Designing a minibinder for an AraC/XylS-type domain

A lysine projects from one helix of the target, a positive charge at the edge of a patch rich in phenylalanine and leucine. The target is an HTH araC/xylS-type domain-containing protein from Actinomycetes, and the starting design is a four-helix minibinder of 72 residues. All structures and binding outcomes here are computed rather than measured.

Target sequence: MVEAMHDNLGDSFTADDMARTAVFSKYHFIRLFRQTTGVTPGRFLAALRIQEAQRLLLATDLSVAEISQRVGYASVGTFSSRFKLRVGLSPSAYREQACSSGTA

Starting binder: SDEEVVRRLNRAVIRIMGVSPERARELVLEIAEILASGASERTKARRFSRLQRKYGLTDRELDRIGRSLPPA

At the start, the binder surrounds that lysine, K26, with A45, F48, Q52, D59 and L62, while its first two helices cover target F33, F44 and L48. Each candidate is made from the best design so far, called the parent, and compared with it. Replacements always refer to the binder.

Does L35F/D59Y make the design a weaker binder? Prediction: Yes, far weaker. In the parent, L35 on helix 2 rests against target I30, F33 and P41, and D59 on helix 4 forms a salt bridge with target K26. The candidate cannot be placed reliably on the target, so its contacts are unknown. Crowding at position 35 and the lost negative charge are both plausible causes. The parent stays.

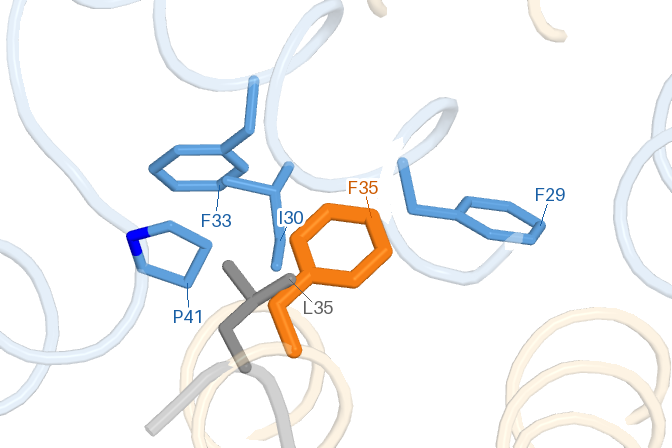
Binder L35F, with the old side chain gray, the new one orange, and target F29, I30, F33 and P41 blue. Throughout, dashed lines are the polar contacts of just the one model drawn; the description keeps to bonds found in a majority of the models.

True or false: the D2E candidate and the parent bind about equally? Prediction: False; the candidate binds better. On binder helix 1, D2 pairs with target R43 and R86. Glutamate keeps the R86 salt bridge and lies against target V39, R43 and A47, so its extra methylene may let it cover more surface while retaining the charge. Binder A72 also gains contact with target T37. D2E is carried forward.

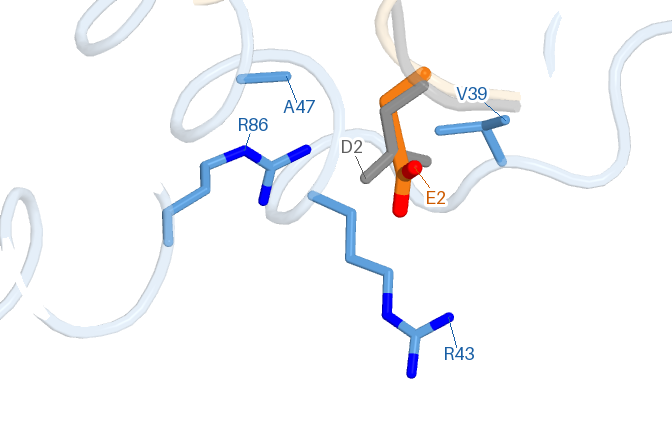
Binder D2E beside target V39, R43, A47 and R86.

Is E41N/D63N likely to strengthen binding? Prediction: No, it is probably neutral. On binder helix 3, E41 leans on target Y27, whereas N41 only grazes Y27 and I30. On helix 4, position 63 trades a hydrogen bond to target H28 for contact with F24. Neither acid seems essential, although opposing effects could cancel. The parent is kept.

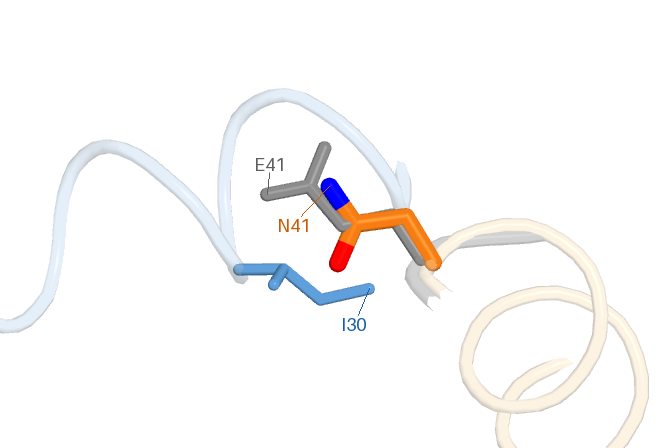
Binder E41N near target I30, with the old binder overlaid on the new pose.

Would you expect V6I/D63E to help the binder engage the target? Prediction: Yes, it should help. Binder V6 on helix 1 touches target F44, L48 and Q51, and the larger isoleucine reaches A47 as well. Binder position 63 loses its hydrogen bond to target H28, only brushing that residue and S25. Fuller hydrophobic packing is the likelier explanation, but this pair cannot establish it. Both replacements enter the parent.

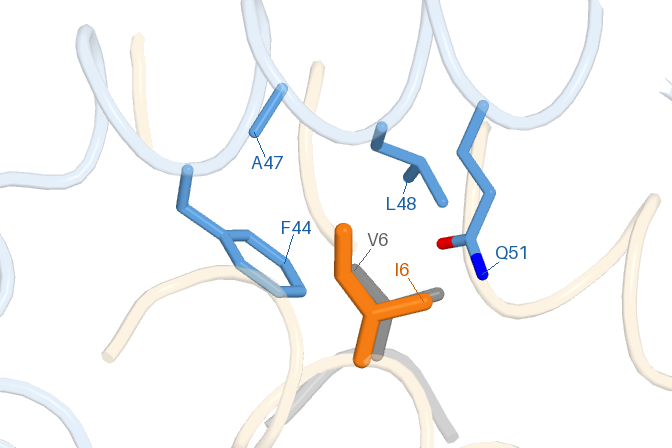
Binder V6I among target F44, A47, L48 and Q51.

Is it true, as a colleague thinks, that the F48Y candidate binds more poorly than the parent? Prediction: Yes, it does. On binder helix 3, either ring sits against target K26, F29 and I30, so the contacts alone do not explain the loss. Tyrosine's hydroxyl may be costly to bury in these largely nonpolar surroundings. The binder keeps F48.

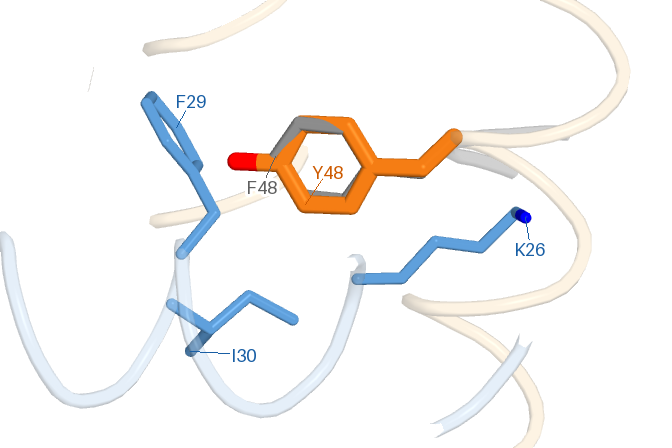
Binder F48Y against target K26, F29 and I30.

Might F48E make this a weaker binder? Prediction: Yes, a weaker one. Glutamate at the same position still touches target K26 but gives up F29 and I30. The hydrogen bond from binder Q52 to target K26 disappears too, as does contact between binder L29 and target L48. An acid near the lysine apparently cannot make up for the ring's packing. The parent stands.

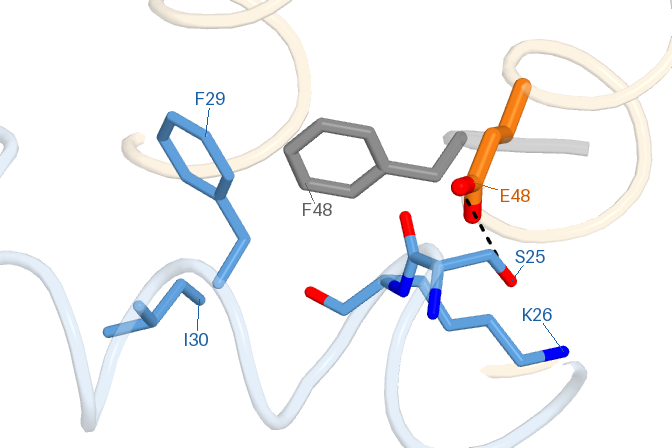
Binder F48E with target S25, K26, F29 and I30.

The E63A candidate and the parent bind about equally: true or false? Prediction: True, about equally. Binder E63 only skims target S25 and H28, and alanine keeps a faint touch on S25. Elsewhere, binder E41 gains a salt bridge with target R31, and binder K44 meets target I30. The side chain at position 63 seems to contribute little. E63 remains in the parent.

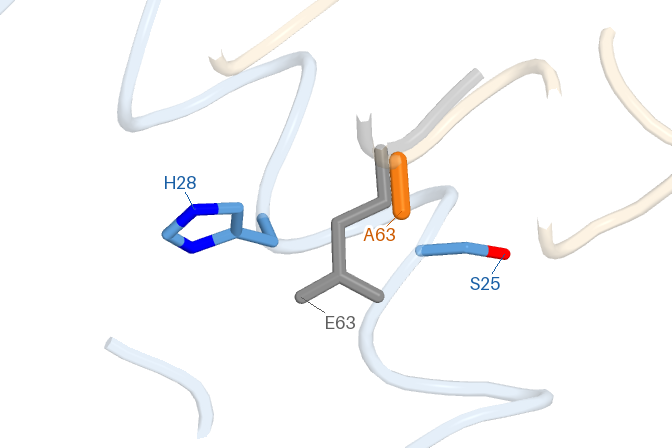
Binder E63A near target S25 and H28.

Is A32N likely to strengthen binding? Prediction: No, it probably weakens it greatly. On binder helix 2, A32 fits against target F44 and L45, while asparagine meets F33, F44 and L48. Binder V5 loses target F33 and T37, though binder L69 gains target T36. A larger, polar group in this hydrophobic patch probably disturbs the surrounding fit. The replacement is dropped.

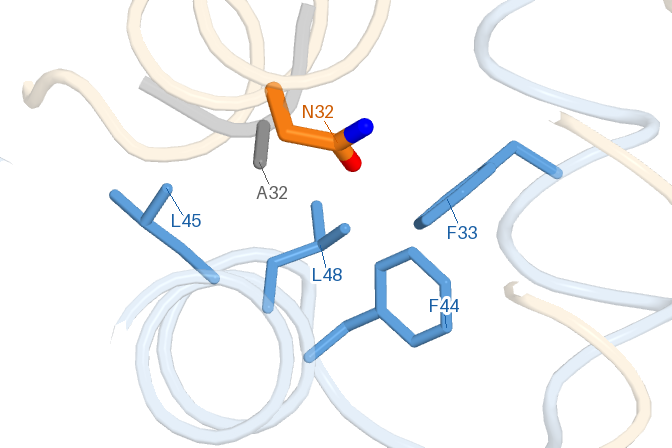
Binder A32N among target F33, F44, L45 and L48.

Would you expect I6V/A72P to help engagement? Prediction: No, it should hinder it. Shortening binder I6 keeps target F44 and L48 but loses A47 and Q51. At the binder's tail, A72 makes a backbone hydrogen bond with target T36, whereas proline, which has no backbone NH, simply rests against it. Either loss could matter, and neither replacement is kept.

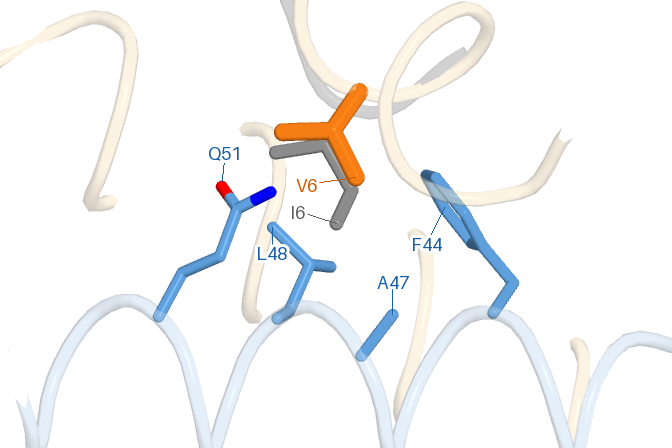
Binder I6V beside target F44, A47, L48 and Q51.

A colleague expects the L29F/P70R candidate to bind more poorly than the parent; does it? Prediction: No, it binds more strongly. On binder helix 2, L29 touches target L48, and phenylalanine extends across L48, R49, E52 and V71. In the binder's tail, P70 grazes target T36 and T37, while arginine settles against T36. A salt bridge between binder E33 and target R49 is lost. The ring's broader coverage may outweigh that, but the replacements are not tested separately. Both are carried forward.

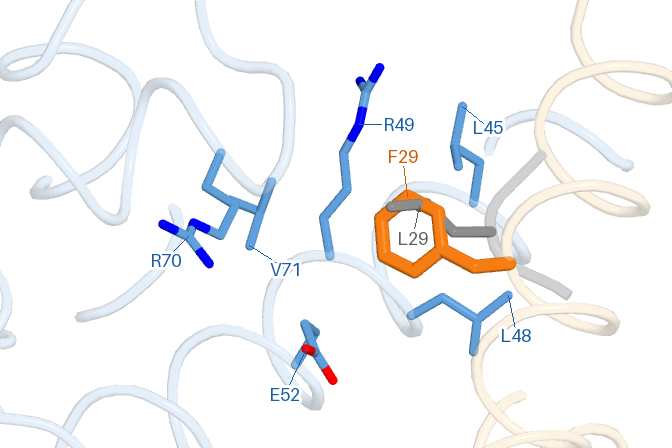
Binder L29F with the target's L45, L48, R49, E52, R70 and V71.

Does E3R make the design a weaker binder? Prediction: Not weaker, just equivalent. E3 on binder helix 1 forms a salt bridge with target R86, whereas arginine finds no lasting partner on the target. That bridge appears dispensable, perhaps because water competes for charges at the edge of an interface. The parent retains E3.

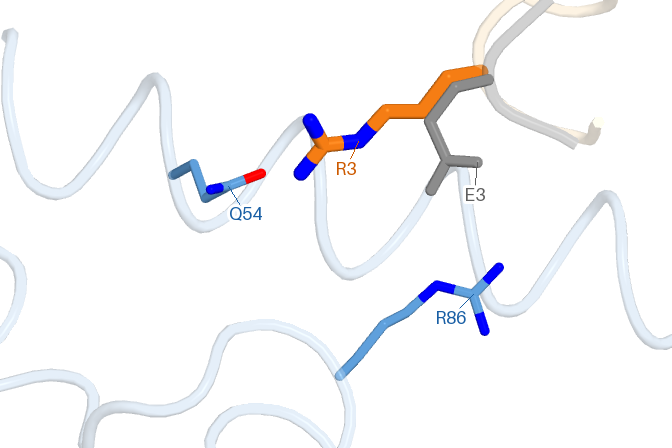
Binder E3R near target Q54 and R86.

True or false: the L35E candidate binds about as well as the parent? Prediction: False; it binds worse. Like leucine, glutamate at this helix 2 position reaches target I30 and P41, but it loses F33. Binder L69 also parts from target T37. Burying a carboxylate among nonpolar side chains probably carries a cost, and the binder keeps L35.

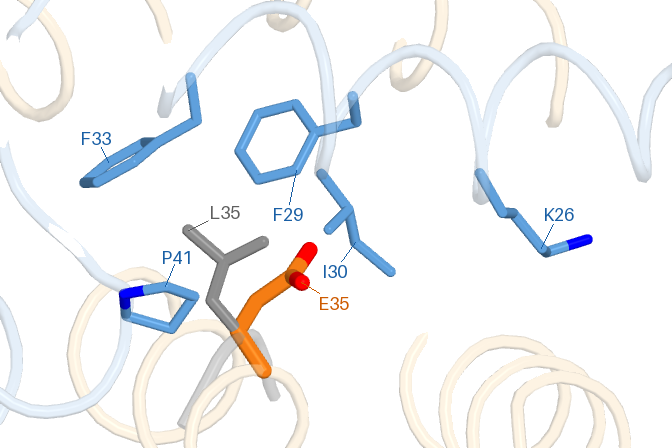
Binder L35E among target K26, F29, I30, F33 and P41.

Is D59V likely to strengthen binding? Prediction: No, it probably weakens it. In this parent, D59 on helix 4 hydrogen bonds to target S25 and forms a salt bridge with K26. Valine still touches S25, but its side chain can make neither polar interaction, which suggests that this site rewards an acid. The parent is unchanged.

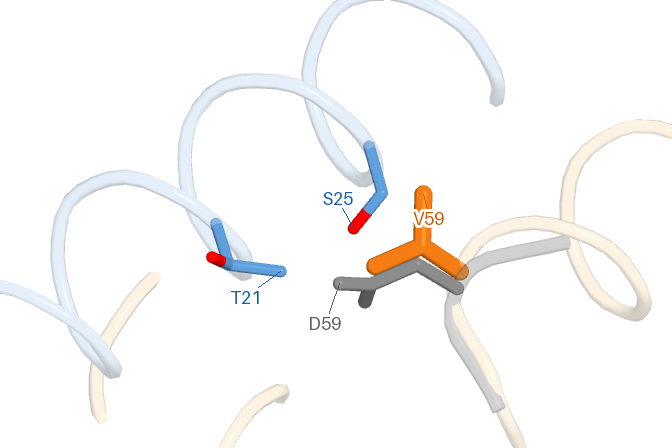
Binder D59V near target T21 and S25, with the old binder overlaid on the new pose.

Would you expect L35A/R42Q to help the binder engage? Prediction: No, it should hinder engagement. Alanine at binder position 35 retains target P41 but falls short of I30 and F33. On helix 3, binder R42 has only a glancing contact with target Y27, and glutamine has no stable one. Lost leucine packing is the likelier cause, though R42Q may contribute. Neither is adopted.

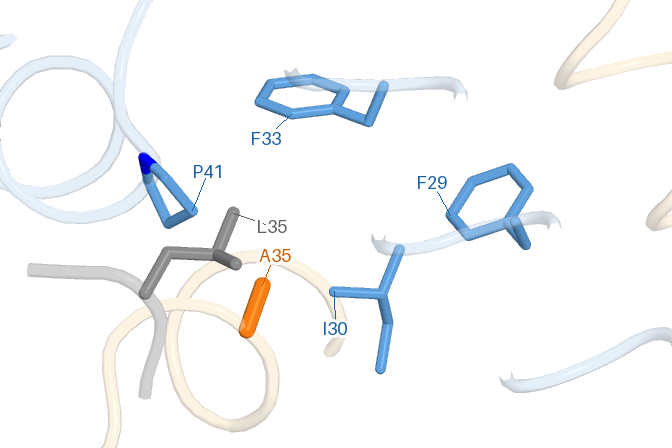
Binder L35A facing target F29, I30, F33 and P41.

Is it true, as a colleague suspects, that the E2W/Q52Y candidate binds more poorly than the parent? Prediction: Yes, much more poorly. Tryptophan at binder position 2 keeps target V39, R43 and A47 and adds R86, but loses the salt bridge with R43. On helix 3, binder Q52 hydrogen bonds to target K26, whereas tyrosine merely brushes S25. Binder A45 and L69 also lose target Y27 and T37, respectively. Aromatic bulk seems a poor exchange for these polar interactions, although each replacement's share is unknown. The parent stays.

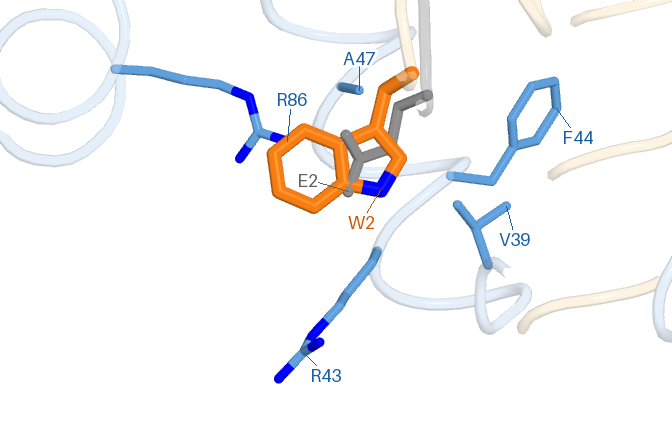
Binder E2W beside target V39, R43, F44, A47 and R86.

Does I6V on its own make this a weaker binder? Prediction: Yes, weaker. Valine on binder helix 1 again holds target F44 and L48 while losing A47 and Q51. With no accompanying replacement, this supports the inference that isoleucine's extra carbon fills useful space. The binder keeps I6.

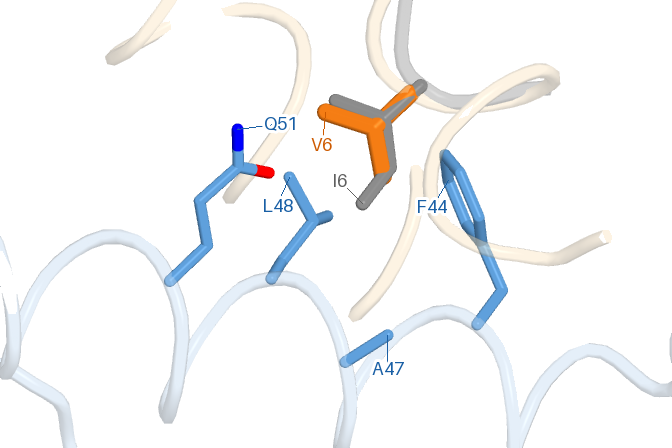
Binder I6V with target F44, A47, L48 and Q51.

The A32G candidate and the parent bind about equally: true or false? Prediction: False; the candidate binds better. Alanine on binder helix 2 presses against target F44 and L45, while glycine only skims F44, L45 and L48. Binder V28 also loses target F44 and L48, so the contacts do not explain the gain. Taken with A32N, the result suggests that room is tight here. A32G is carried forward.

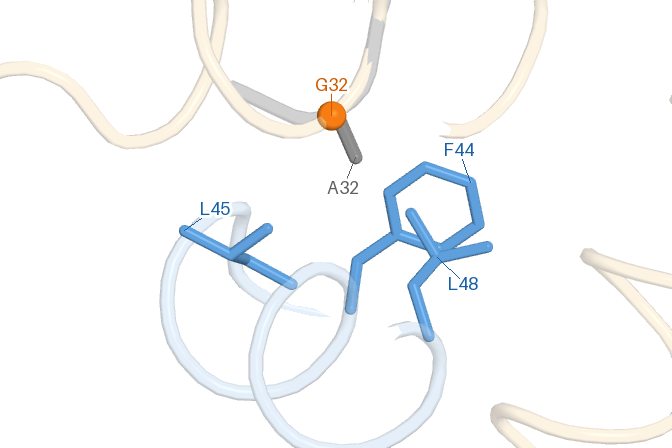
Binder A32G facing target F44, L45 and L48.

The best design overall carries D2E/V6I/L29F/A32G/D63E/P70R. It is predicted to bind far better than the starting design, and its interface is modelled with confidence.

Final binder: SEEEVIRRLNRAVIRIMGVSPERARELVFEIGEILASGASERTKARRFSRLQRKYGLTDRELERIGRSLRPA

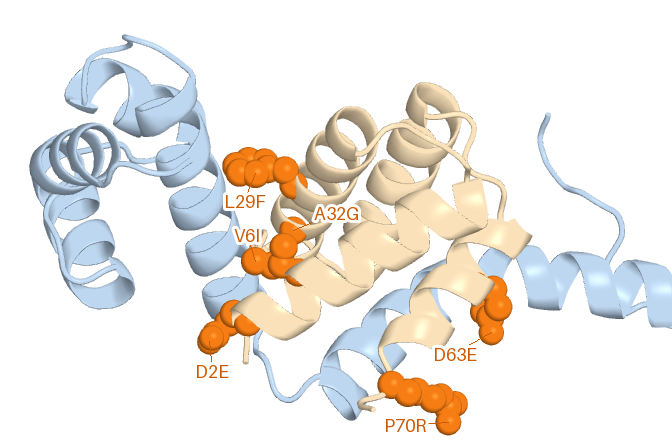
The final complex, with the target pale blue, the binder pale orange and the side chains that differ from the start as orange spheres.

For this target, the predictions favor hydrophobic side chains of carefully matched size. The binder does best with isoleucine at position 6 against target F44, A47, L48 and Q51, leucine at 35 against target I30, F33 and P41, and phenylalanine at 48 against target K26, F29 and I30. At binder position 32, glycine is preferred to alanine and greatly preferred to asparagine. Binder F29 and R70 are favored as a pair.

Around that core, the predictions favor glutamate at binder position 2, beside target R43 and R86, and aspartate at 59, beside target K26. Binder Q52 also hydrogen bonds to that lysine, though its value is not isolated, while binder positions 3, 41 and 63 appear tolerant. The predictions argue against polar groups in the core, smaller side chains at binder positions 6 and 35, added bulk at 32, and exchanging the acids at 2 and 59 for hydrophobic side chains.